The target is an AMP-binding enzyme from an unclassified Nostoc, possibly just one domain of it. Its site centres on a loop rich in threonine, serine and lysine, bordered by helix and strand residues. The binder is an antibody Fv with a heavy and a light chain.

Target sequence: MEVEQCLYRHEAVLECAVIAIPHAKRGEVPKAFVTLKEGAQVTEQELIQFCRYQIAAFKCPTTIEFTTLPKTSTGKIQKYLLREKEWVGYEKRIYGG

Starting design: VH: QVQLQQPGTELVNPGASLKMSCKTSGYIYTFNWTHWVKQTPGQGLEWIGAIDIGEGTISYSQKFKGKATLTTDTSSSTAYMQLSSLTSEDSAVYYCARVLHDGLAYWGQGTSVTVSS VL: QIVLTQSPSSLAVSVGEKVTLSCKSSQSVYDVDEGRDSLAWYQQKSGRSPKLLLHWAEKQLSGVPDRFTGSGSGTDFTLTISSVKAEDLAVYYCQQADDDKITFGGGTKLEIK

Predicted structure:
Amino acid sequence: MEVEQCLYRHEAVLECAVIAIPHAKRGEVPKAFVTLKEGAQVTEQELIQFCRYQIAAFKCPTTIEFTTLPKTSTGKIQKYLLREKEWVGYEKRIYGG
Amino acid sequence: QVQLQQPGTELVNPGASLKMSCKTSGYIYTFNWTHWVKQTPGQGLEWIGAIDIGEGTISYSQKFKGKATLTTDTSSSTAYMQLSSLTSEDSAVYYCARVLHDGLAYWGQGTSVTVSS
Amino acid sequence: QIVLTQSPSSLAVSVGEKVTLSCKSSQSVYDVDEGRDSLAWYQQKSGRSPKLLLHWAEKQLSGVPDRFTGSGSGTDFTLTISSVKAEDLAVYYCQQADDDKITFGGGTKLEIK
């Protein structure tokens, strides 16, 4: 929420979603998925730094994937599909492990 | 920039069918749902339905099932809506629109349909 | 099926006044997966297409003047115009979206004295 609001302030960002993903040391870390406006160019590091100027560093995304976002017909972002992709294997590892 | 082009005015006879177009141009990412909205003078906005230009998947408002038929031509980035069995109650402005998140951010100029004898 | 009720149906105000427009939903419009209220606000001037002002209840689109703000959660939402200008003469609609359908409110007509 706060991280997404920050990313939306950047003029290059068309759409974004931020989810928690697995991290071996920290348990979970934020990852952002960003669609850029037509013709816009910005790097992962530039967007992360843009966020670090505005919010606490531990809230900032650790990685940013530039991609399109899964959405319903009414444009609602389906974060559960992003989580399923990023958490592949973890329920099996946690249970069987 | 995203633009949606619609024909401006259609005058049609009662009982006829009318097929109208909505051509999208400009930046297009993989999410290509086109929504249709009716506005009768003095009344509010009514959502008709939506179609994915790429895959042709459709969602209809229950009220407009049997009245509206949505189709698409992927090669030309054009969505179509056909209204059947026209009556004076179908006289309205019909908009096409594209969603950004949970809102309709891009709108055509609307097609003004007049059903008269 | 969600019903959106807007109030008042119309009002007239002077330039510079603060305006508060209400949108009430028959059910919560909060989307658990997105973590947001799925509510949008539109301005429609006579003879023009609707213009999206706010989405997610409070998020302004680029180019929308700062005087337009949204607030509320769940079922009760407000569009506020902090200092009305003559150019704000329009009908204002709220809108919700579930996963596959959209519903509009009936609109509030704003007139400038």

Numbering runs sequentially along each chain, without an antibody numbering scheme. Every structure and every shift in binding described here is computed, not measured. Each candidate is made from the running best, initially the starting design.

Q: Is light Asp33Tyr predicted to improve complementarity with the target?

A: No, predicted binding worsens sharply. This CDR-L1 aspartate hydrogen-bonds to the backbone of target Lys79 and Tyr80 and forms a salt bridge with target Arg83. Tyrosine yields no reliable bound structure, plausibly because a large neutral ring cannot replace a small carboxylate against this helix.

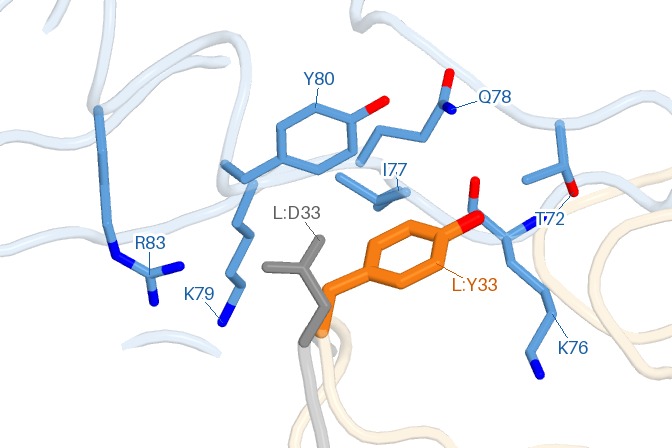
Light Asp33Tyr is overlaid on the earlier pose, with the old side chain gray, the new one orange and target residues, including Lys79, Tyr80 and Arg83, blue. Dashes in these pictures mark polar contacts in a single prediction; only those that persist from model to model count as bonds in the text.

Q: Does modelled binding survive light Gly35Ile intact?

A: No, it is predicted to weaken greatly. The CDR-L1 glycine only grazes target Met1, yet the candidate cannot be placed with confidence. The loop may need glycine's small size or backbone freedom.

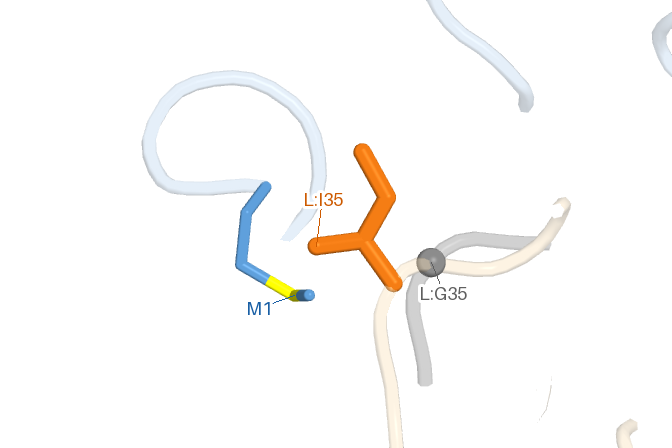
Light Gly35Ile is shown with target Met1.

Q: Is predicted binding increased, decreased or unchanged by heavy Asp102Gly?

A: Decreased, by a wide margin. This CDR-H3 aspartate just reaches target Thr74, Gly75 and Lys76, and glycine leaves the binding arrangement uncertain. Removing a negative charge near the lysine, or loosening the CDR, could be responsible.

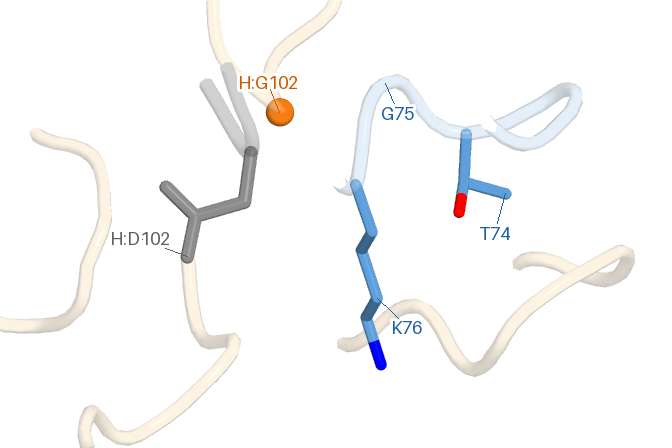
Heavy Asp102Gly is shown with target Thr74, Gly75 and Lys76.

Q: Does light Asp33Trp compromise predicted binding relative to the running best?

A: Yes, severely. Like tyrosine, tryptophan gives no dependable complex. Neither ring offers the carboxylate that engages the target's helix backbone and Arg83, which suggests that this position needs charge, compactness or both.

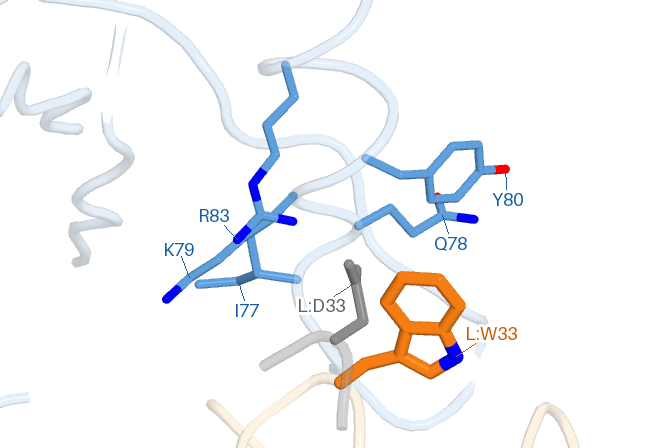
Light Asp33Trp is shown with target Lys79, Tyr80 and Arg83.

Q: Does heavy Tyr106Trp improve the modelled fit to the target?

A: No, predicted binding worsens. The CDR-H3 tyrosine brushes target Leu14, whereas tryptophan makes no lasting contact. Heavy Gln1 and Phe31 gain contacts, but light Asp33 loses its hold on target Lys79, and heavy His35 stops resting against target Thr74. The larger ring may shift how the antibody sits.

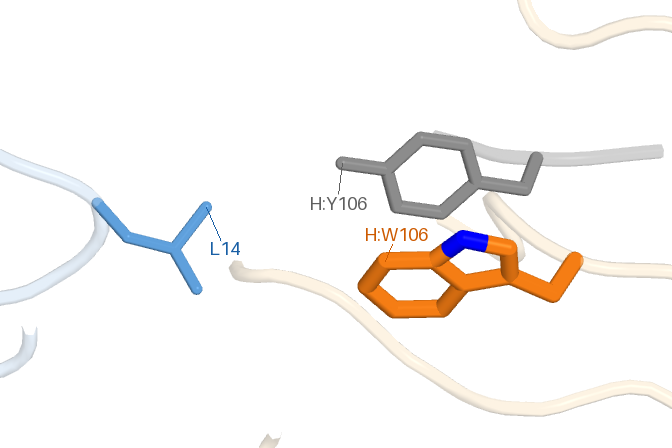
Heavy Tyr106Trp is shown with target Leu14.

Q: Does predicted binding survive heavy Val99Leu together with light Lys59Arg?

A: No, it weakens greatly. Heavy Val99 in CDR-H3 lies against target Thr74 and Gly75, while light Lys59 in CDR-L2 skims target Gln5 and Tyr8. No trustworthy complex emerges for the pair. Leucine may crowd the target loop, but this candidate cannot separate the two changes.

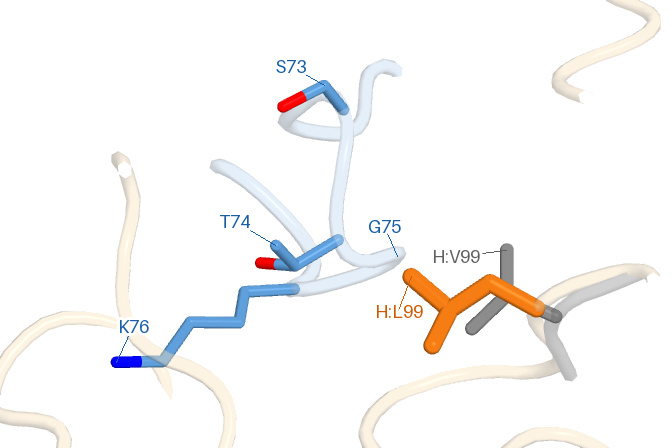
Heavy Val99Leu is overlaid on the earlier pose beside target Ser73 through Lys76.

Q: Does light Asp98Glu leave computed binding increased, decreased or unchanged?

A: Greatly decreased. This CDR-L3 aspartate hydrogen-bonds to target Thr74 through its own backbone, and the glutamate version has no reliable placement. A backbone bond does not explain the side-chain preference, though the shorter acid may help shape the CDR.

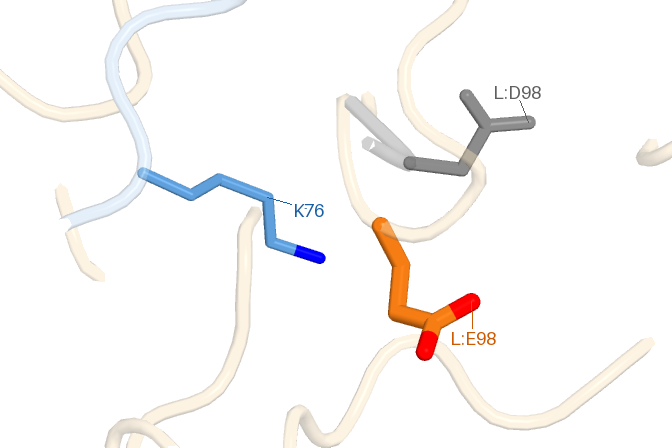
Light Asp98Glu is overlaid on the earlier pose beside target Lys76.

Q: Do heavy Thr30Glu and heavy His101Thr together compromise predicted binding?

A: Yes, badly. Heavy Thr30 in CDR-H1 rests against target Thr68. Heavy His101 in CDR-H3 hydrogen-bonds to target Tyr8 and lies against both it and target Glu15. The candidate's position on the target is unresolved. Threonine may be too short to stand in for histidine, but either change could be at fault.

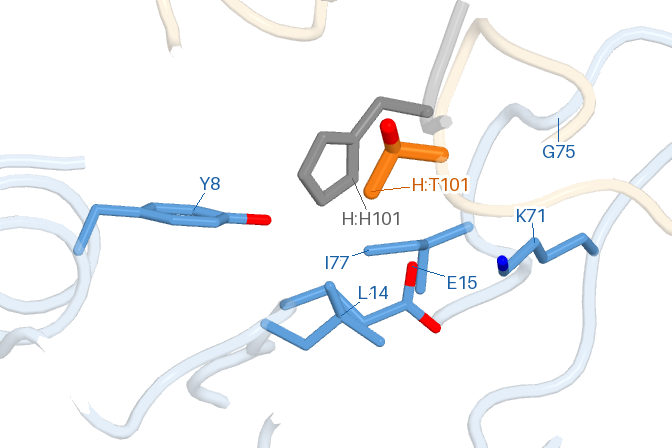
Heavy His101Thr is shown with target residues including Tyr8, Leu14 and Glu15.

Q: Is heavy Phe31Asn expected to improve complementarity at the interface?

A: Yes, predicted binding improves, and this becomes the running best. The CDR-H1 phenylalanine lies across target Lys71, Ser73 and Gly75, whereas asparagine hydrogen-bonds to the backbone of target Thr72. A small amide seems to suit this polar loop better than a hydrophobic ring, even though heavy Val99 loses contact with target Gly75.

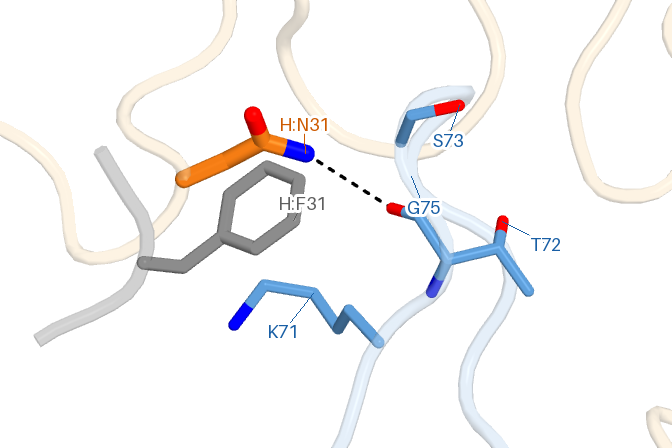
Heavy Phe31Asn is shown with target Lys71, Thr72, Ser73 and Gly75.

Q: With heavy Asn31 in place, does modelled binding survive light Asp33Tyr intact?

A: No, it again weakens greatly. The aspartate still engages target Lys79, Tyr80 and Arg83, and tyrosine again gives no credible complex. The heavy-chain gain apparently cannot make up for losing this acid.

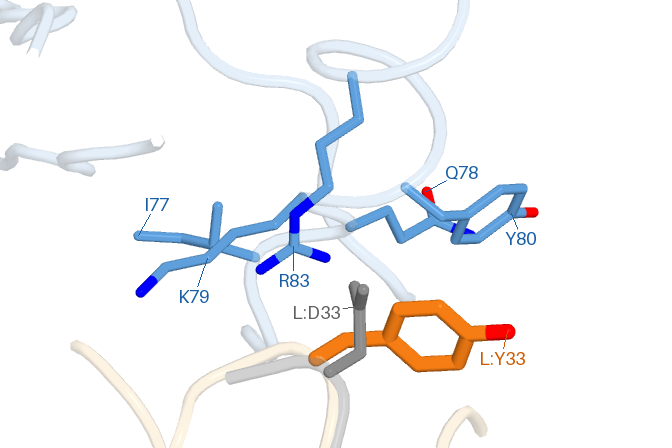
Light Asp33Tyr is overlaid on the earlier pose beside target Lys79, Tyr80 and Arg83.

Q: Is predicted binding after heavy Asn31His best classed as increased, decreased or unchanged?

A: Decreased, and steeply. Histidine keeps the hydrogen bond to the backbone of target Thr72 and also bonds to that of target Ser73, so the contacts do not explain the drop. Since both histidine and phenylalanine trail asparagine, a ring may fit poorly here.

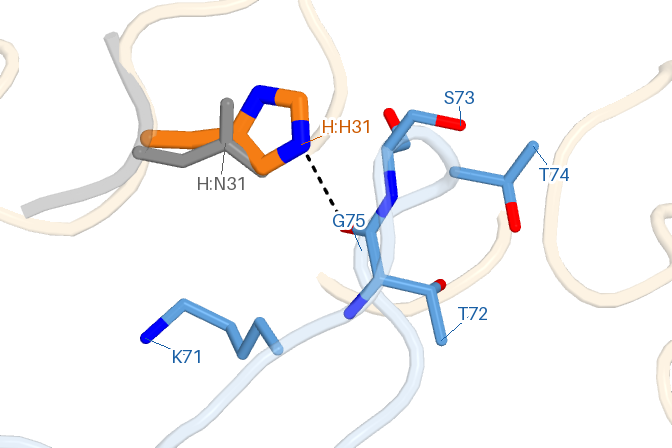
Heavy Asn31His is shown with target Lys71 through Gly75.

Q: Do heavy Tyr29Leu and heavy Asp102Glu compromise predicted binding relative to the running best?

A: No, they are a predicted improvement, and both are carried forward. In CDR-H1, leucine only grazes target Leu14, where tyrosine sits snugly. In CDR-H3, glutamate settles against target Gly75 and Lys76 and forms a salt bridge with that lysine, which aspartate does not. Light Ser38 also gains a hydrogen bond to the lysine, while heavy His101, light Asp31 and light Asp99 give up some contact. The acid's longer reach is a plausible cause, but neither change is tested alone.

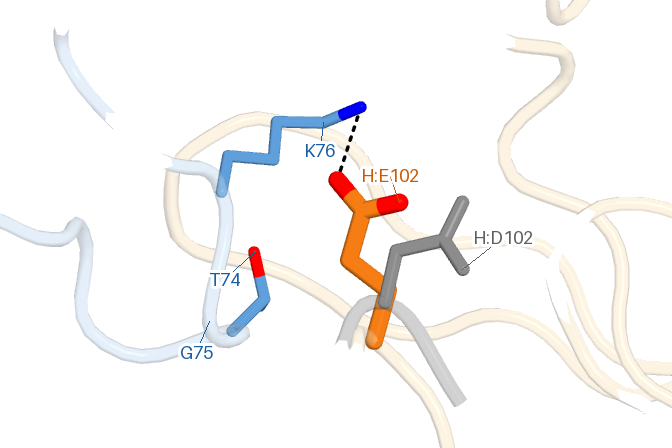
Heavy Asp102Glu is shown with target Thr74, Gly75 and Lys76.

Q: Does light Glu34Asn improve modelled complementarity with the target?

A: Yes, predicted binding improves, and the change joins the running best. This CDR-L1 position keeps its hydrogen bond to the backbone of target Ile77 but lets go of target Lys76 and Lys79. Light Asp31 loses its salt bridge to target Lys76, and heavy His35 and Val99 ease off target Thr74. These losses do not explain the gain. Perhaps a neutral amide reduces repulsion among the binder acids around that lysine.

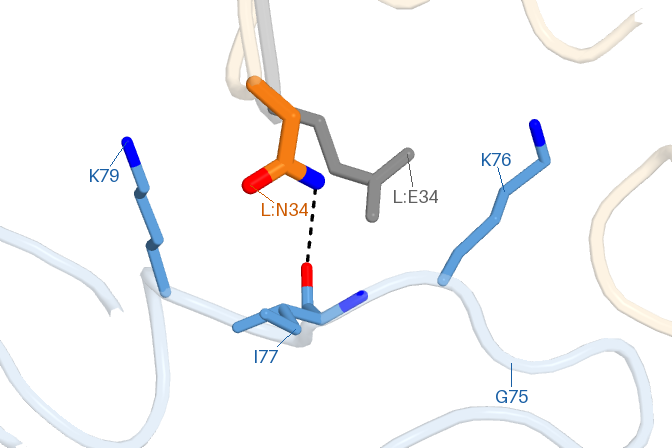
Light Glu34Asn is shown with target Gly75, Lys76, Ile77 and Lys79.

Q: Does computed binding come through light Gly35Glu and light Gln60Arg intact?

A: No, it weakens. Glutamate loses glycine's faint contact with target Met1, and light position 60 in CDR-L2 makes no persistent target contact before or after. An indirect effect on CDR-L1 is possible, but this pair alone cannot establish it.

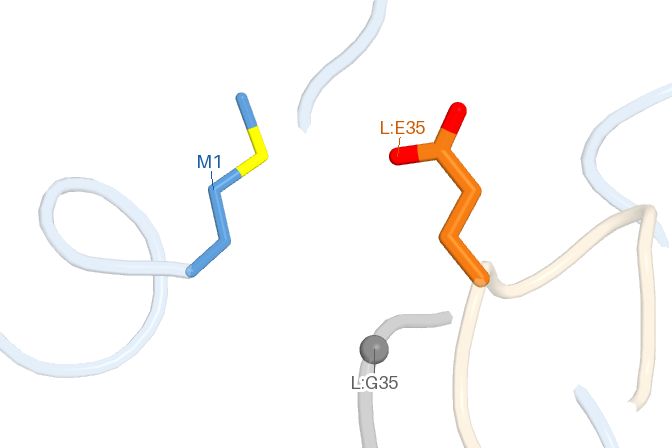
Light Gly35Glu is shown with target Met1.

Q: Is predicted binding increased, decreased or unchanged by light Lys59Arg alone?

A: Decreased. The lysine has no stable target contact, while arginine forms a salt bridge with target Glu4, and some earlier contacts return elsewhere. However, light Trp56 leaves target Tyr8, and light Asp98 and Asp99 lose backbone hydrogen bonds to target Thr74 and Thr72, respectively. A charge pair at the edge may come at the expense of the central loop.

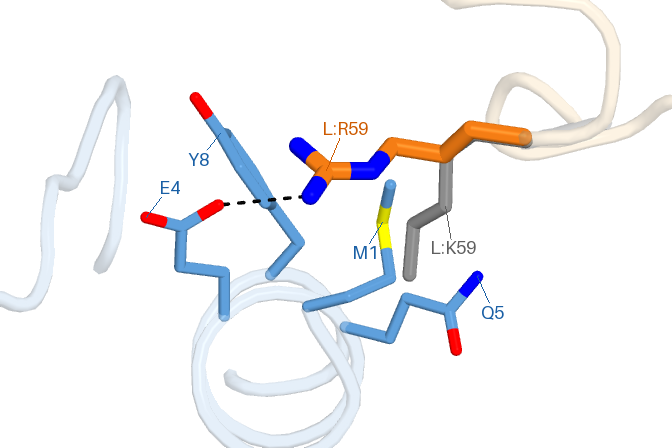
Light Lys59Arg is shown with target Met1, Glu4, Gln5 and Tyr8, with the old binder overlaid on the new pose.

Q: Does light Gln60Arg alone compromise predicted binding?

A: No, it roughly matches the running best, which stays as it is. Neither side chain engages the target consistently. This points to light Gly35Glu as the likely source of the loss when the two are combined.

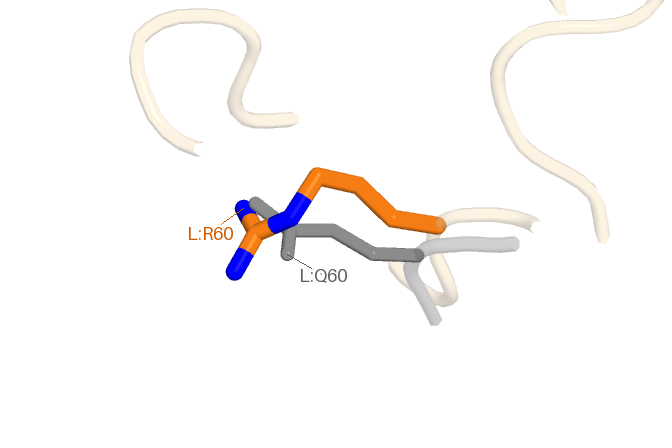
Light Gln60Arg is shown with no target residue near enough to draw.

Q: Is light Glu58Ser expected to improve the fit at the interface?

A: No, predicted binding is essentially unchanged, and the change is not kept. Neither residue at this CDR-L2 position holds a target contact, which probably explains why losing the charge matters little.

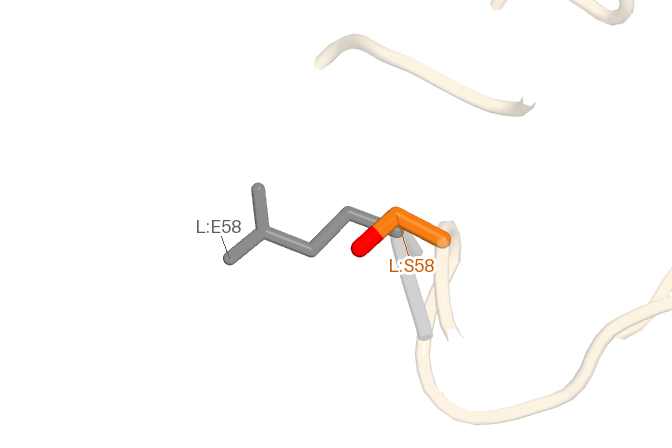
Light Glu58Ser is shown with no target residue within drawing range.

Q: Does modelled binding survive heavy Thr34Val with light Gly35Glu?

A: No, it weakens greatly. Heavy position 34 in CDR-H1 has no lasting target contact either way, and light Glu35 again misses target Met1. Despite gains elsewhere, heavy Tyr27, heavy His101 and light Trp56 lose contacts with target Glu38, Leu14 and Tyr8, respectively. The effect looks indirect, and both changes may contribute.

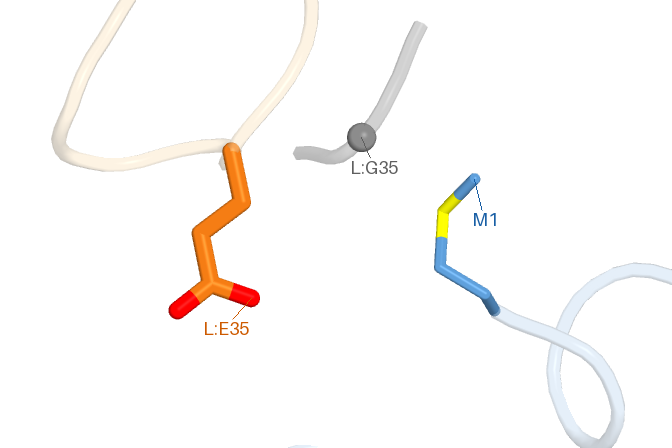
Light Gly35Glu is shown beside target Met1.

The overall best design carries heavy Tyr29Leu, Phe31Asn and Asp102Glu, plus light Glu34Asn. It is predicted to bind far better than the starting design, and its interface is modelled with confidence.

Final design: VH: QVQLQQPGTELVNPGASLKMSCKTSGYILTNNWTHWVKQTPGQGLEWIGAIDIGEGTISYSQKFKGKATLTTDTSSSTAYMQLSSLTSEDSAVYYCARVLHEGLAYWGQGTSVTVSS VL: QIVLTQSPSSLAVSVGEKVTLSCKSSQSVYDVDNGRDSLAWYQQKSGRSPKLLLHWAEKQLSGVPDRFTGSGSGTDFTLTISSVKAEDLAVYYCQQADDDKITFGGGTKLEIK

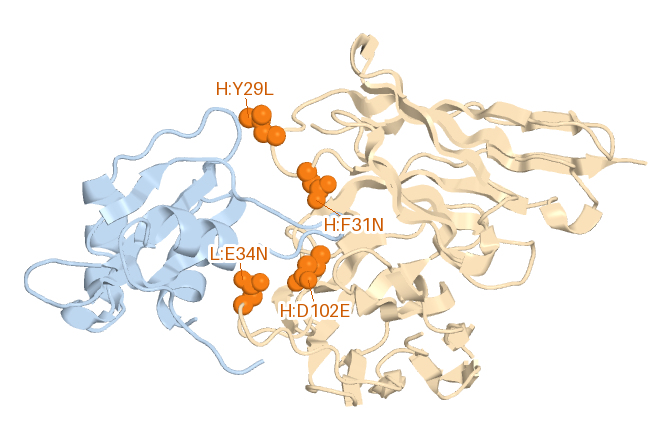
The whole final complex is shown with the target pale blue, the binder pale orange and the side chains that differ from the start as orange spheres.

The predictions favor a binder that meets the target's Lys71 to Ile77 loop through hydrogen bonds, many involving the target backbone. Compact amides suit heavy position 31 and light position 34, facing target Thr72 and Ile77. Heavy Trp33 and His35 meet target Ser73, while the backbone of light Ala97, Asp98 and Asp99 bonds along the loop and light Ile102 supplies a hydrophobic surface for target Thr74. Glutamate at heavy position 102, tested only alongside heavy Leu29, lies against target Gly75 and Lys76, although its salt bridge does not persist in the final model.

Around that loop, the favored design keeps a small acid at light position 33 for target Arg83, light Arg36 for target Glu4, and the aromatic light Trp56 for target Tyr8. The predictions argue against rings at light position 33 or heavy position 31, glycine at heavy position 102, tryptophan at heavy position 106, a longer acid at light position 98 and arginine at light position 59. Every candidate that replaces light Gly35 also fares worse. An added hydrogen bond or salt bridge is not enough on its own: the predictions appear to favor side chains whose size and charge let the antibody stay seated on the target's central loop.